# Mutating a nanobody against a DUF1795 protein

The target is a DUF1795 domain-containing protein from a Planctomycetaceae bacterium, possibly a single domain of it: MVATRSRKSVTRRTGAVVVSLVVLAAGCDSRPSAPALRDSAVYTNEDAGLKFLVPTGWTCSASAVLPSQIEREIVLAQWRMRTPVQGASVEILCFDKEQRFDLHRYHSGPSHGSKQWNSQTDPAEITINGNSATRLTYVAEISGTEMRKHVVCFRRGLRVFSFIGLFYDNDEKAEQQLQRALDSIQWQG

The starting binder is a nanobody of 117 residues: QVQLVESGGGLVQAGGSLRLSCAASGIIVSSNVMAWYRQDPGKQRALVARINPHGKIKYDDSVKGRFTISRDNAKNTVHLQMNSLKPEDTAVYYCNAHLIFQGVDYWGQGTQVTVSS

The target site comprises strand residues R80, G87 to S89, E141, I142, T145 to M147 and L166 to Y168, with loop residues R5, R7, P84, V85, S111, H112, S143, G144 and N170. Numbering runs sequentially along each chain, not by an antibody scheme.

Every structure and change in binding here is computed, not measured. Each design mutates the best binder so far, called the template, and is compared with it. The first template is the starting nanobody, which has no reliable modelled position on the target.

## Design 1: F to P at position 101

Problem: Is a gain, a loss or no change predicted from F to P at position 101, in CDR3?

Solution: A loss. Proline removes an aromatic ring and restricts the backbone, but neither binder docks reliably, so no contact explains the result. The template stays.

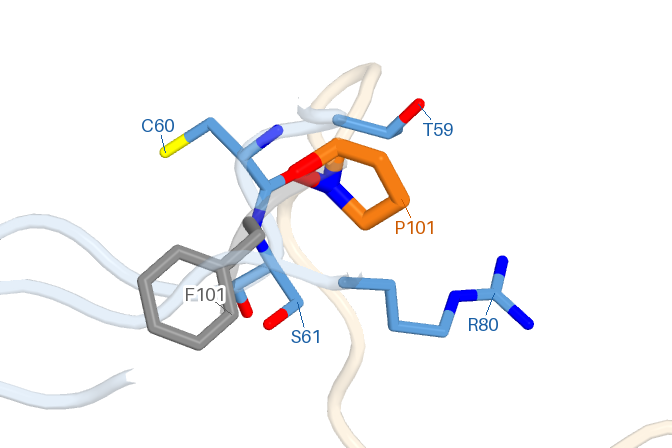
F to P at position 101 near target T59, C60, S61 and R80, with the old binder laid onto the new pose, the old side chain gray, the new orange and target residues blue. Dashes in these pictures mark polar contacts in a single prediction; some don't hold up in repeat predictions, and the text doesn't count them.

## Design 2: N to H at position 52, F to D at position 101

Problem: With N to H at position 52 in CDR2 and F to D at position 101, is predicted binding stronger or weaker?

Solution: Weaker. An amide becomes an imidazole and a hydrophobic ring becomes an acid. The placement remains uncertain and the two effects cannot be separated. Neither mutation is kept.

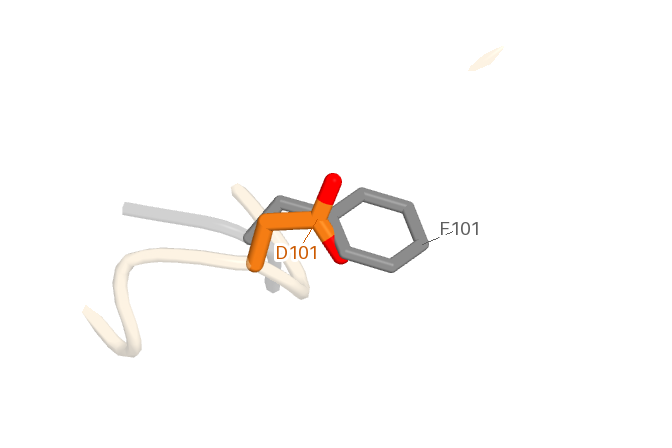
F to D at position 101, with the old binder laid onto the new pose and no target residue near enough to draw.

## Design 3: F to W at position 101

Problem: Is this binder improved by F to W at position 101?

Solution: It appears not; predicted binding worsens. Tryptophan keeps the position aromatic and adds bulk, but there is still no dependable interface to interpret. F101 stays.

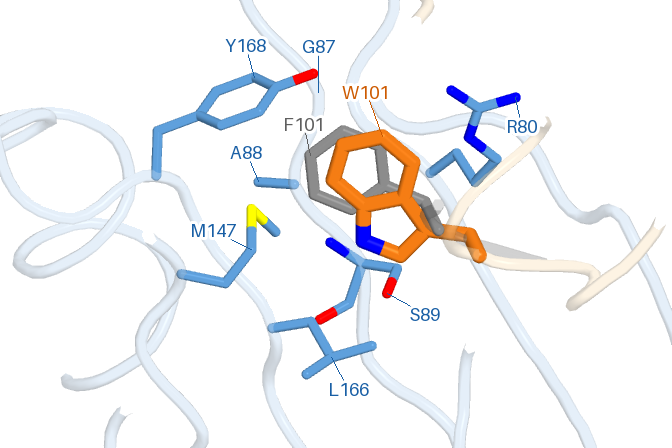
F to W at position 101, with target R80, G87, M147, L166 and Y168.

## Design 4: H to D at position 98, Q to L at position 102

Problem: Does combining H to D at position 98 with Q to L at position 102 gain or lose predicted affinity?

Solution: It loses affinity in the model. CDR3 acquires an acid and a hydrophobic side chain without settling on the target, so the cause is unclear. Both mutations are dropped.

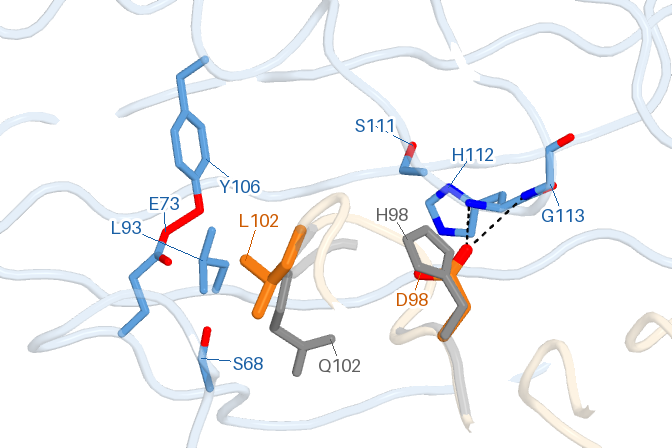
H to D at position 98 and Q to L at position 102, with the old binder laid onto the new pose near target E73, Y106, S111 and H112.

## Design 5: Q to E at position 102, G to E at position 103

Problem: Does the model give a gain, a loss or no change for Q to E at position 102 with G to E at position 103?

Solution: A gain. The binder now docks convincingly. Its E102 forms a salt bridge with target R82, while its E103 lies against target R7 and H112 and hydrogen-bonds to T11 and to the side chain and backbone of H112. Acids plausibly suit this arginine-rich surface, though neither mutation can take sole credit. This becomes the template.

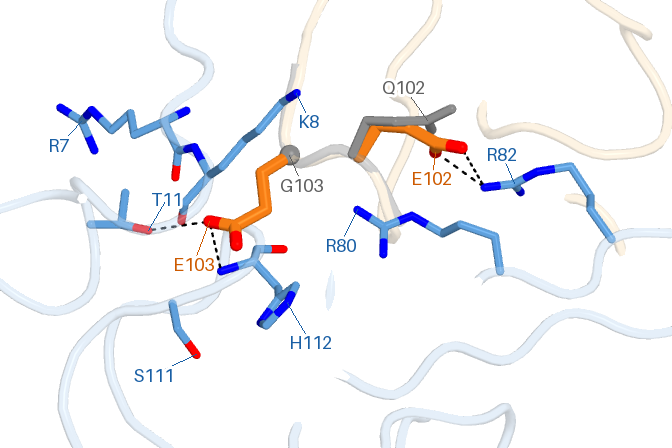
Q to E at position 102 and G to E at position 103, with the old binder laid onto the new pose near target R7, T11, R80, R82 and H112.

## Design 6: D to H at position 105

Problem: Is modelled binding stronger or weaker after D to H at position 105, in CDR3?

Solution: Stronger. Binder D105 has a backbone-to-backbone hydrogen bond with target T4, whereas H105 makes no lasting contact. Elsewhere, binder H98 gains a hydrogen bond to target S143, so the benefit may come indirectly from how the loop sits. H105 joins the template.

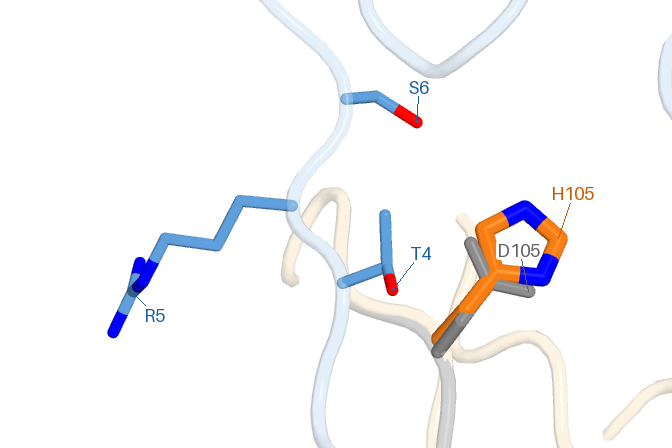
D to H at position 105, with target T4, R5 and S6.

## Design 7: R to Q at position 50, V to T at position 104

Problem: Do R to Q at position 50 in CDR2 and V to T at position 104 in CDR3 improve the binder?

Solution: It appears not; computed binding worsens. Like the arginine, binder Q50 rests on target S143 and hydrogen-bonds to its backbone. Neither residue at position 104 holds a contact. The mutations remove a positive charge and add a hydroxyl, but the contacts do not explain the loss. The template stays.

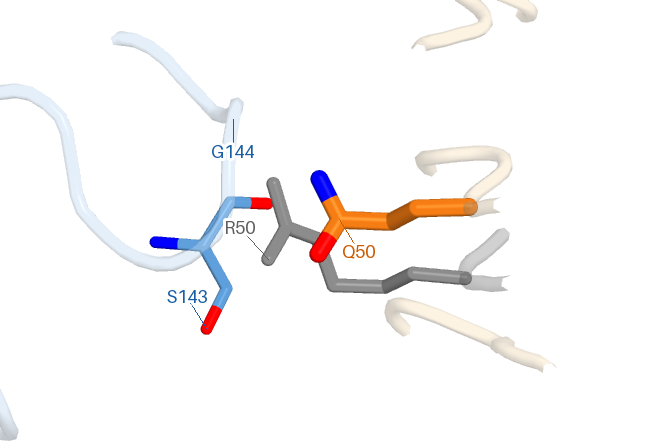
R to Q at position 50, with target S143 and G144.

## Design 8: E to G at positions 102 and 103

Problem: Is affinity expected to rise or fall with E to G at both positions 102 and 103?

Solution: It is expected to fall sharply. In the template, E102 forms salt bridges with target R80 and R82. E103 lies against target H112 and bonds to its backbone, despite the like charge of target E91 nearby. With glycines, reliable docking disappears, suggesting that the pair anchors CDR3, although added flexibility may also hurt. Both glutamates stay.

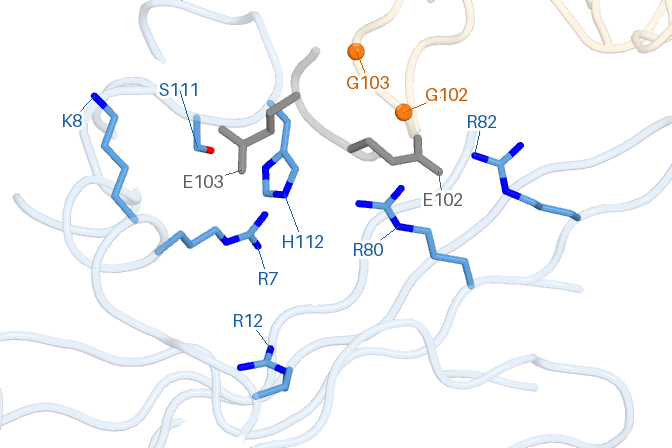
E to G at positions 102 and 103, with target R7, R80, R82 and H112.

## Design 9: V to Y at position 104

Problem: Gain, loss or no change in predicted binding from V to Y at position 104?

Solution: A loss. The large ring finds no more lasting contact than valine does. Meanwhile, the backbones of binder S31 and F101 lose hydrogen bonds to target R82 and R80, respectively. The added bulk may shift the loops for no return. V104 stays.

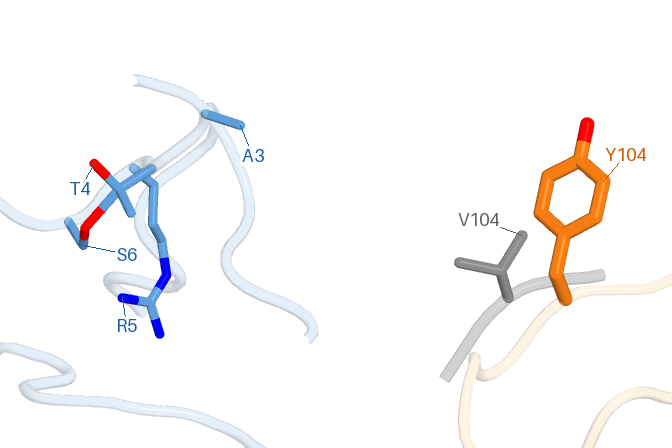
V to Y at position 104, with target A3, T4, R5 and S6.

## Design 10: R to K at position 50

Problem: Which word fits predicted binding after R to K at position 50: stronger or weaker?

Solution: Weaker, by a wide margin. Lysine keeps the charge and the contacts with target S143. However, binder K56 loses its salt bridge with target E141, and the F101 backbone loses its hydrogen bond to target R80. Arginine's broad guanidinium group, which glutamine also lacks, may help organize the interface. R50 stays.

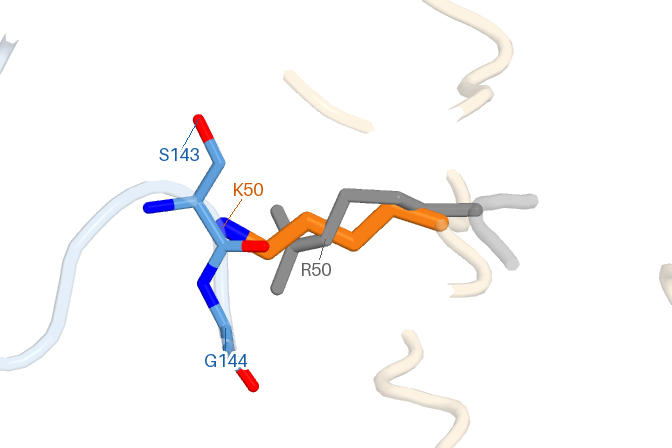
R to K at position 50, with target S143 and G144.

## Design 11: F to M at position 101, E to L at position 102

Problem: Is the template improved by F to M at position 101 together with E to L at position 102?

Solution: It appears not; predicted binding worsens greatly. Binder F101 sits against target G87, A88, S89, M147, L166, F167 and Y168, a largely hydrophobic patch, while E102 pairs with target R80 and R82. With a flexible chain replacing the ring and the acid gone, the binder no longer docks reliably. Either mutation could be responsible, and neither is kept.

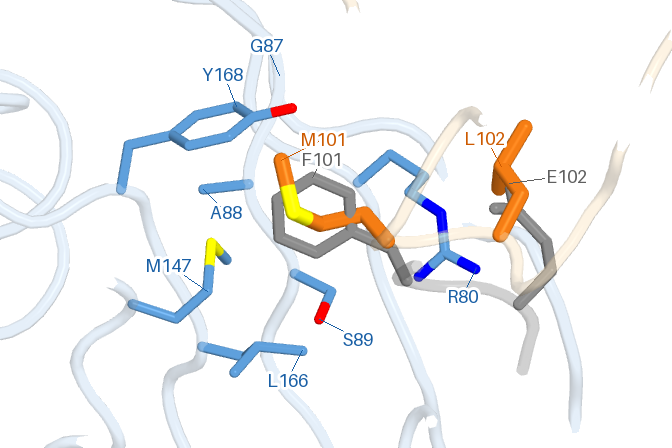
F to M at position 101 and E to L at position 102, with target R80, G87, M147, L166 and Y168.

## Design 12: H to F at position 54

Problem: Does H to F at position 54, in CDR2, gain or lose modelled affinity against the template?

Solution: It gains affinity in the model. Histidine rests on target Y168, and phenylalanine reaches N170 as well. Binder S31 loses hydrogen bonds to target R82 and T83, and binder N32 loses its bond to R82. Broader packing by a nonpolar ring seems to outweigh these losses. F54 joins the template.

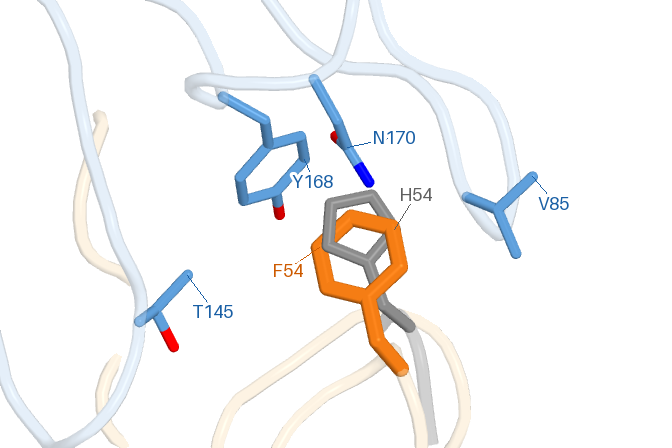
H to F at position 54, with target V85, T145, Y168 and N170.

## Design 13: F to Y at position 54

Problem: Is the prediction for F to Y at position 54 a gain, a loss or no change?

Solution: A loss. Tyrosine keeps the packing on target Y168 and N170 and adds a hydrogen bond to N170. Binder S31 also gains hydrogen bonds to target T83 and Y168, and binder F101 touches target S89. These additions do not explain the decline; perhaps stripping water from the hydroxyl costs more than they repay. F54 stays.

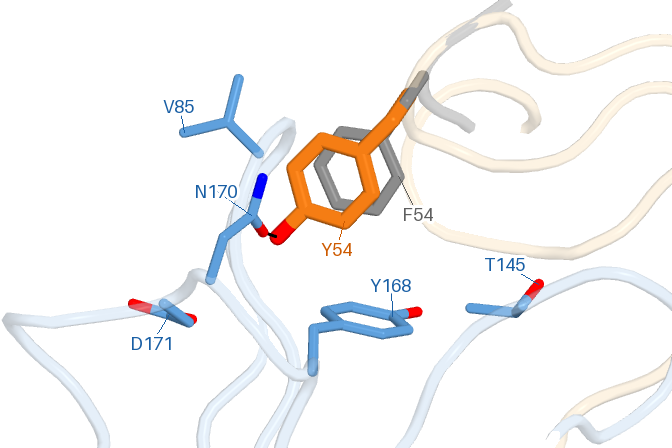
F to Y at position 54, with target V85, Y168, N170 and D171.

## Design 14: V to G at position 33

Problem: Is computed binding stronger or weaker with V to G at position 33, in CDR1?

Solution: Weaker. Binder V33 presses against target S143, and glycine has no side chain to maintain that contact. It probably leaves a gap beside the target loop. V33 stays.

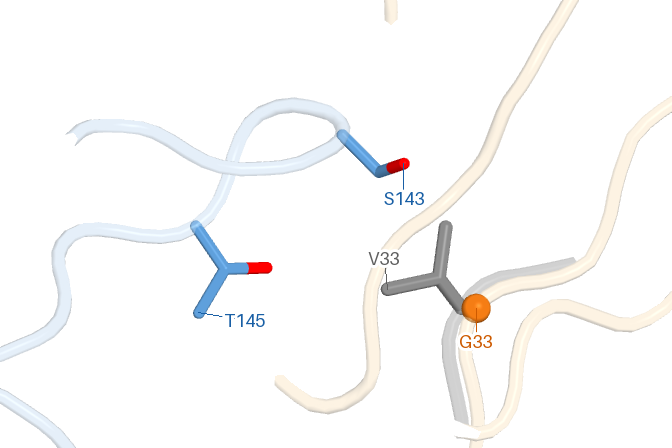
V to G at position 33, with target S143 and T145.

## Design 15: F to Y at position 101

Problem: Does F to Y at position 101 improve this binder?

Solution: It appears not; predicted binding worsens sharply. Tyrosine retains the packing on target R80, G87, A88, M147 and L166 to Y168, adds S89, and hydrogen-bonds to the G87 backbone. The contacts alone do not account for the drop. A snug, mostly nonpolar pocket may tolerate a hydroxyl poorly, which would fit the losses with P, D, W and M if it specifically suits phenylalanine. F101 stays.

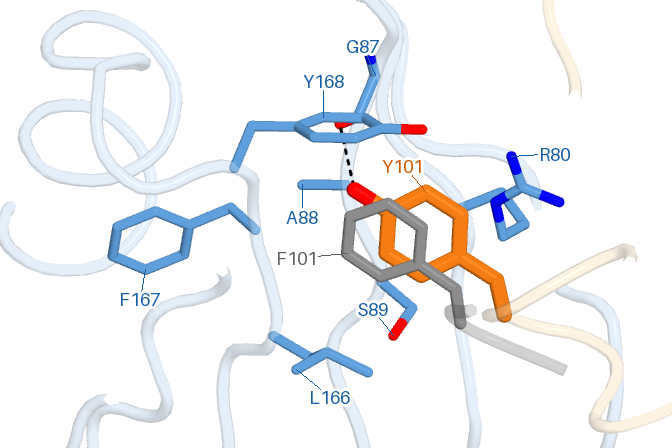
F to Y at position 101, with target R80, G87, S89, L166 and Y168.

## Design 16: F to W at position 54, K to R at position 56

Problem: Does the CDR2 variant with F to W at position 54 and K to R at position 56 gain or lose predicted affinity?

Solution: It loses a great deal of predicted affinity. Tryptophan adds target V85 to the contacts with Y168 and N170. Binder K56 has a salt bridge with target E141, whereas R56 only grazes E141, G144 and E146. The missing bridge or the larger ring could each contribute. Neither mutation is kept.

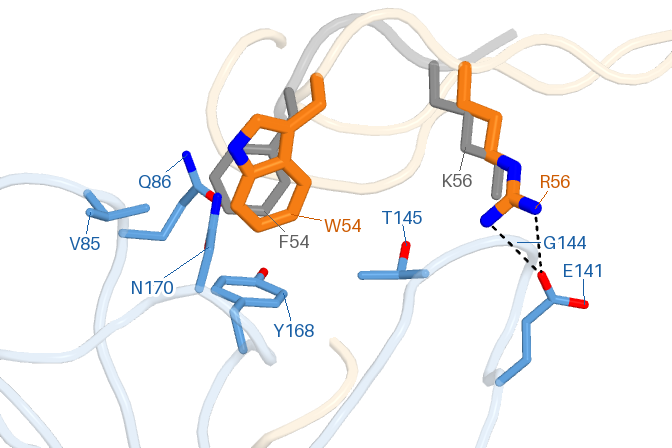
F to W at position 54 and K to R at position 56, with target V85, E141, G144, Y168 and N170.

## Design 17: H to D at position 98

Problem: Gain, loss or no change in modelled binding from H to D at position 98 alone?

Solution: A loss. Binder H98 both hydrogen-bonds to target S143 and leans against it. Aspartate keeps only the bond, suggesting that the ring's packing matters, though the new charge may also be unwelcome. H98 stays.

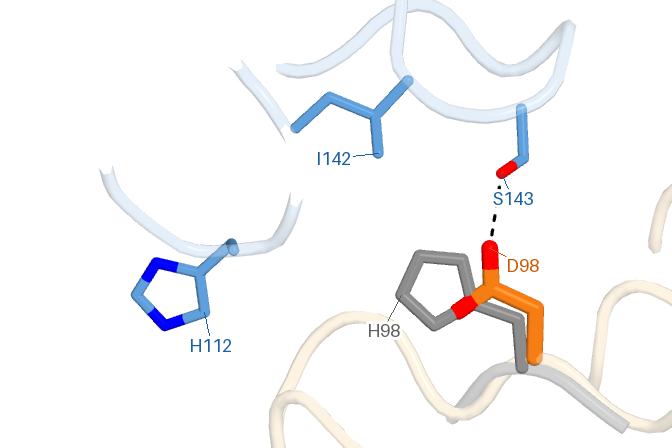
H to D at position 98, with target H112, I142 and S143.

## The best design and what the target wants

Design 12 is the best overall, with a confidently modelled interface and far better predicted binding than the start. It carries H to F at position 54, Q to E at position 102, G to E at position 103 and D to H at position 105.

Its sequence is: QVQLVESGGGLVQAGGSLRLSCAASGIIVSSNVMAWYRQDPGKQRALVARINPFGKIKYDDSVKGRFTISRDNAKNTVHLQMNSLKPEDTAVYYCNAHLIFEEVHYWGQGTQVTVSS

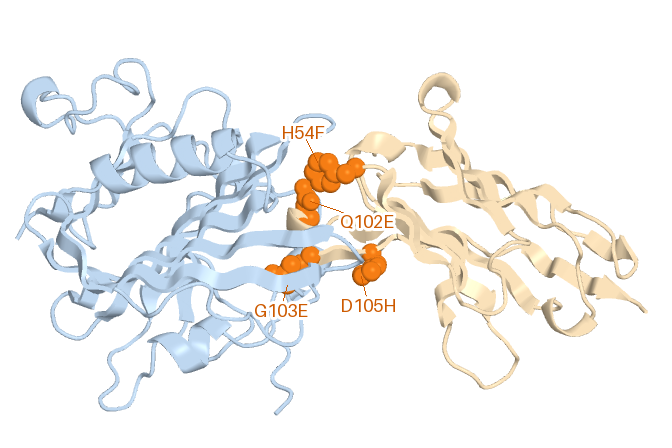
The final complex, with the target pale blue, the binder pale orange and side chains that differ from the start as orange spheres.

The predictions favor a CDR3 that sets a nonpolar ring beside a pair of acids. Binder F101 occupies the patch around target G87, A88, M147 and L166 to Y168. Binder E102 pairs with target R80, while E103 pairs with target R7 and hydrogen-bonds to H112. In CDR2, the preference is for phenylalanine at position 54, against target Y168 and N170, and for K56 opposite target E141.

The models also favor surrounding target S143 with the binder's small hydrophobic V33, its R50 and the polar ring of H98. Binder I100 packs against target I142, T145 and M147, N52 hydrogen-bonds to target G144 and T145, and S31 meets target P84, but none of these three is mutated alone. Histidine is preferred to aspartate at position 105, apparently indirectly.

The predictions argue against removing the glutamate pair, adding bulk at position 104, or giving up packing at positions 33 and 98. They also warn against seemingly mild swaps: lysine at position 50 keeps the charge, and tyrosine at position 54 or 101 adds a hydrogen bond, yet each weakens modelled binding.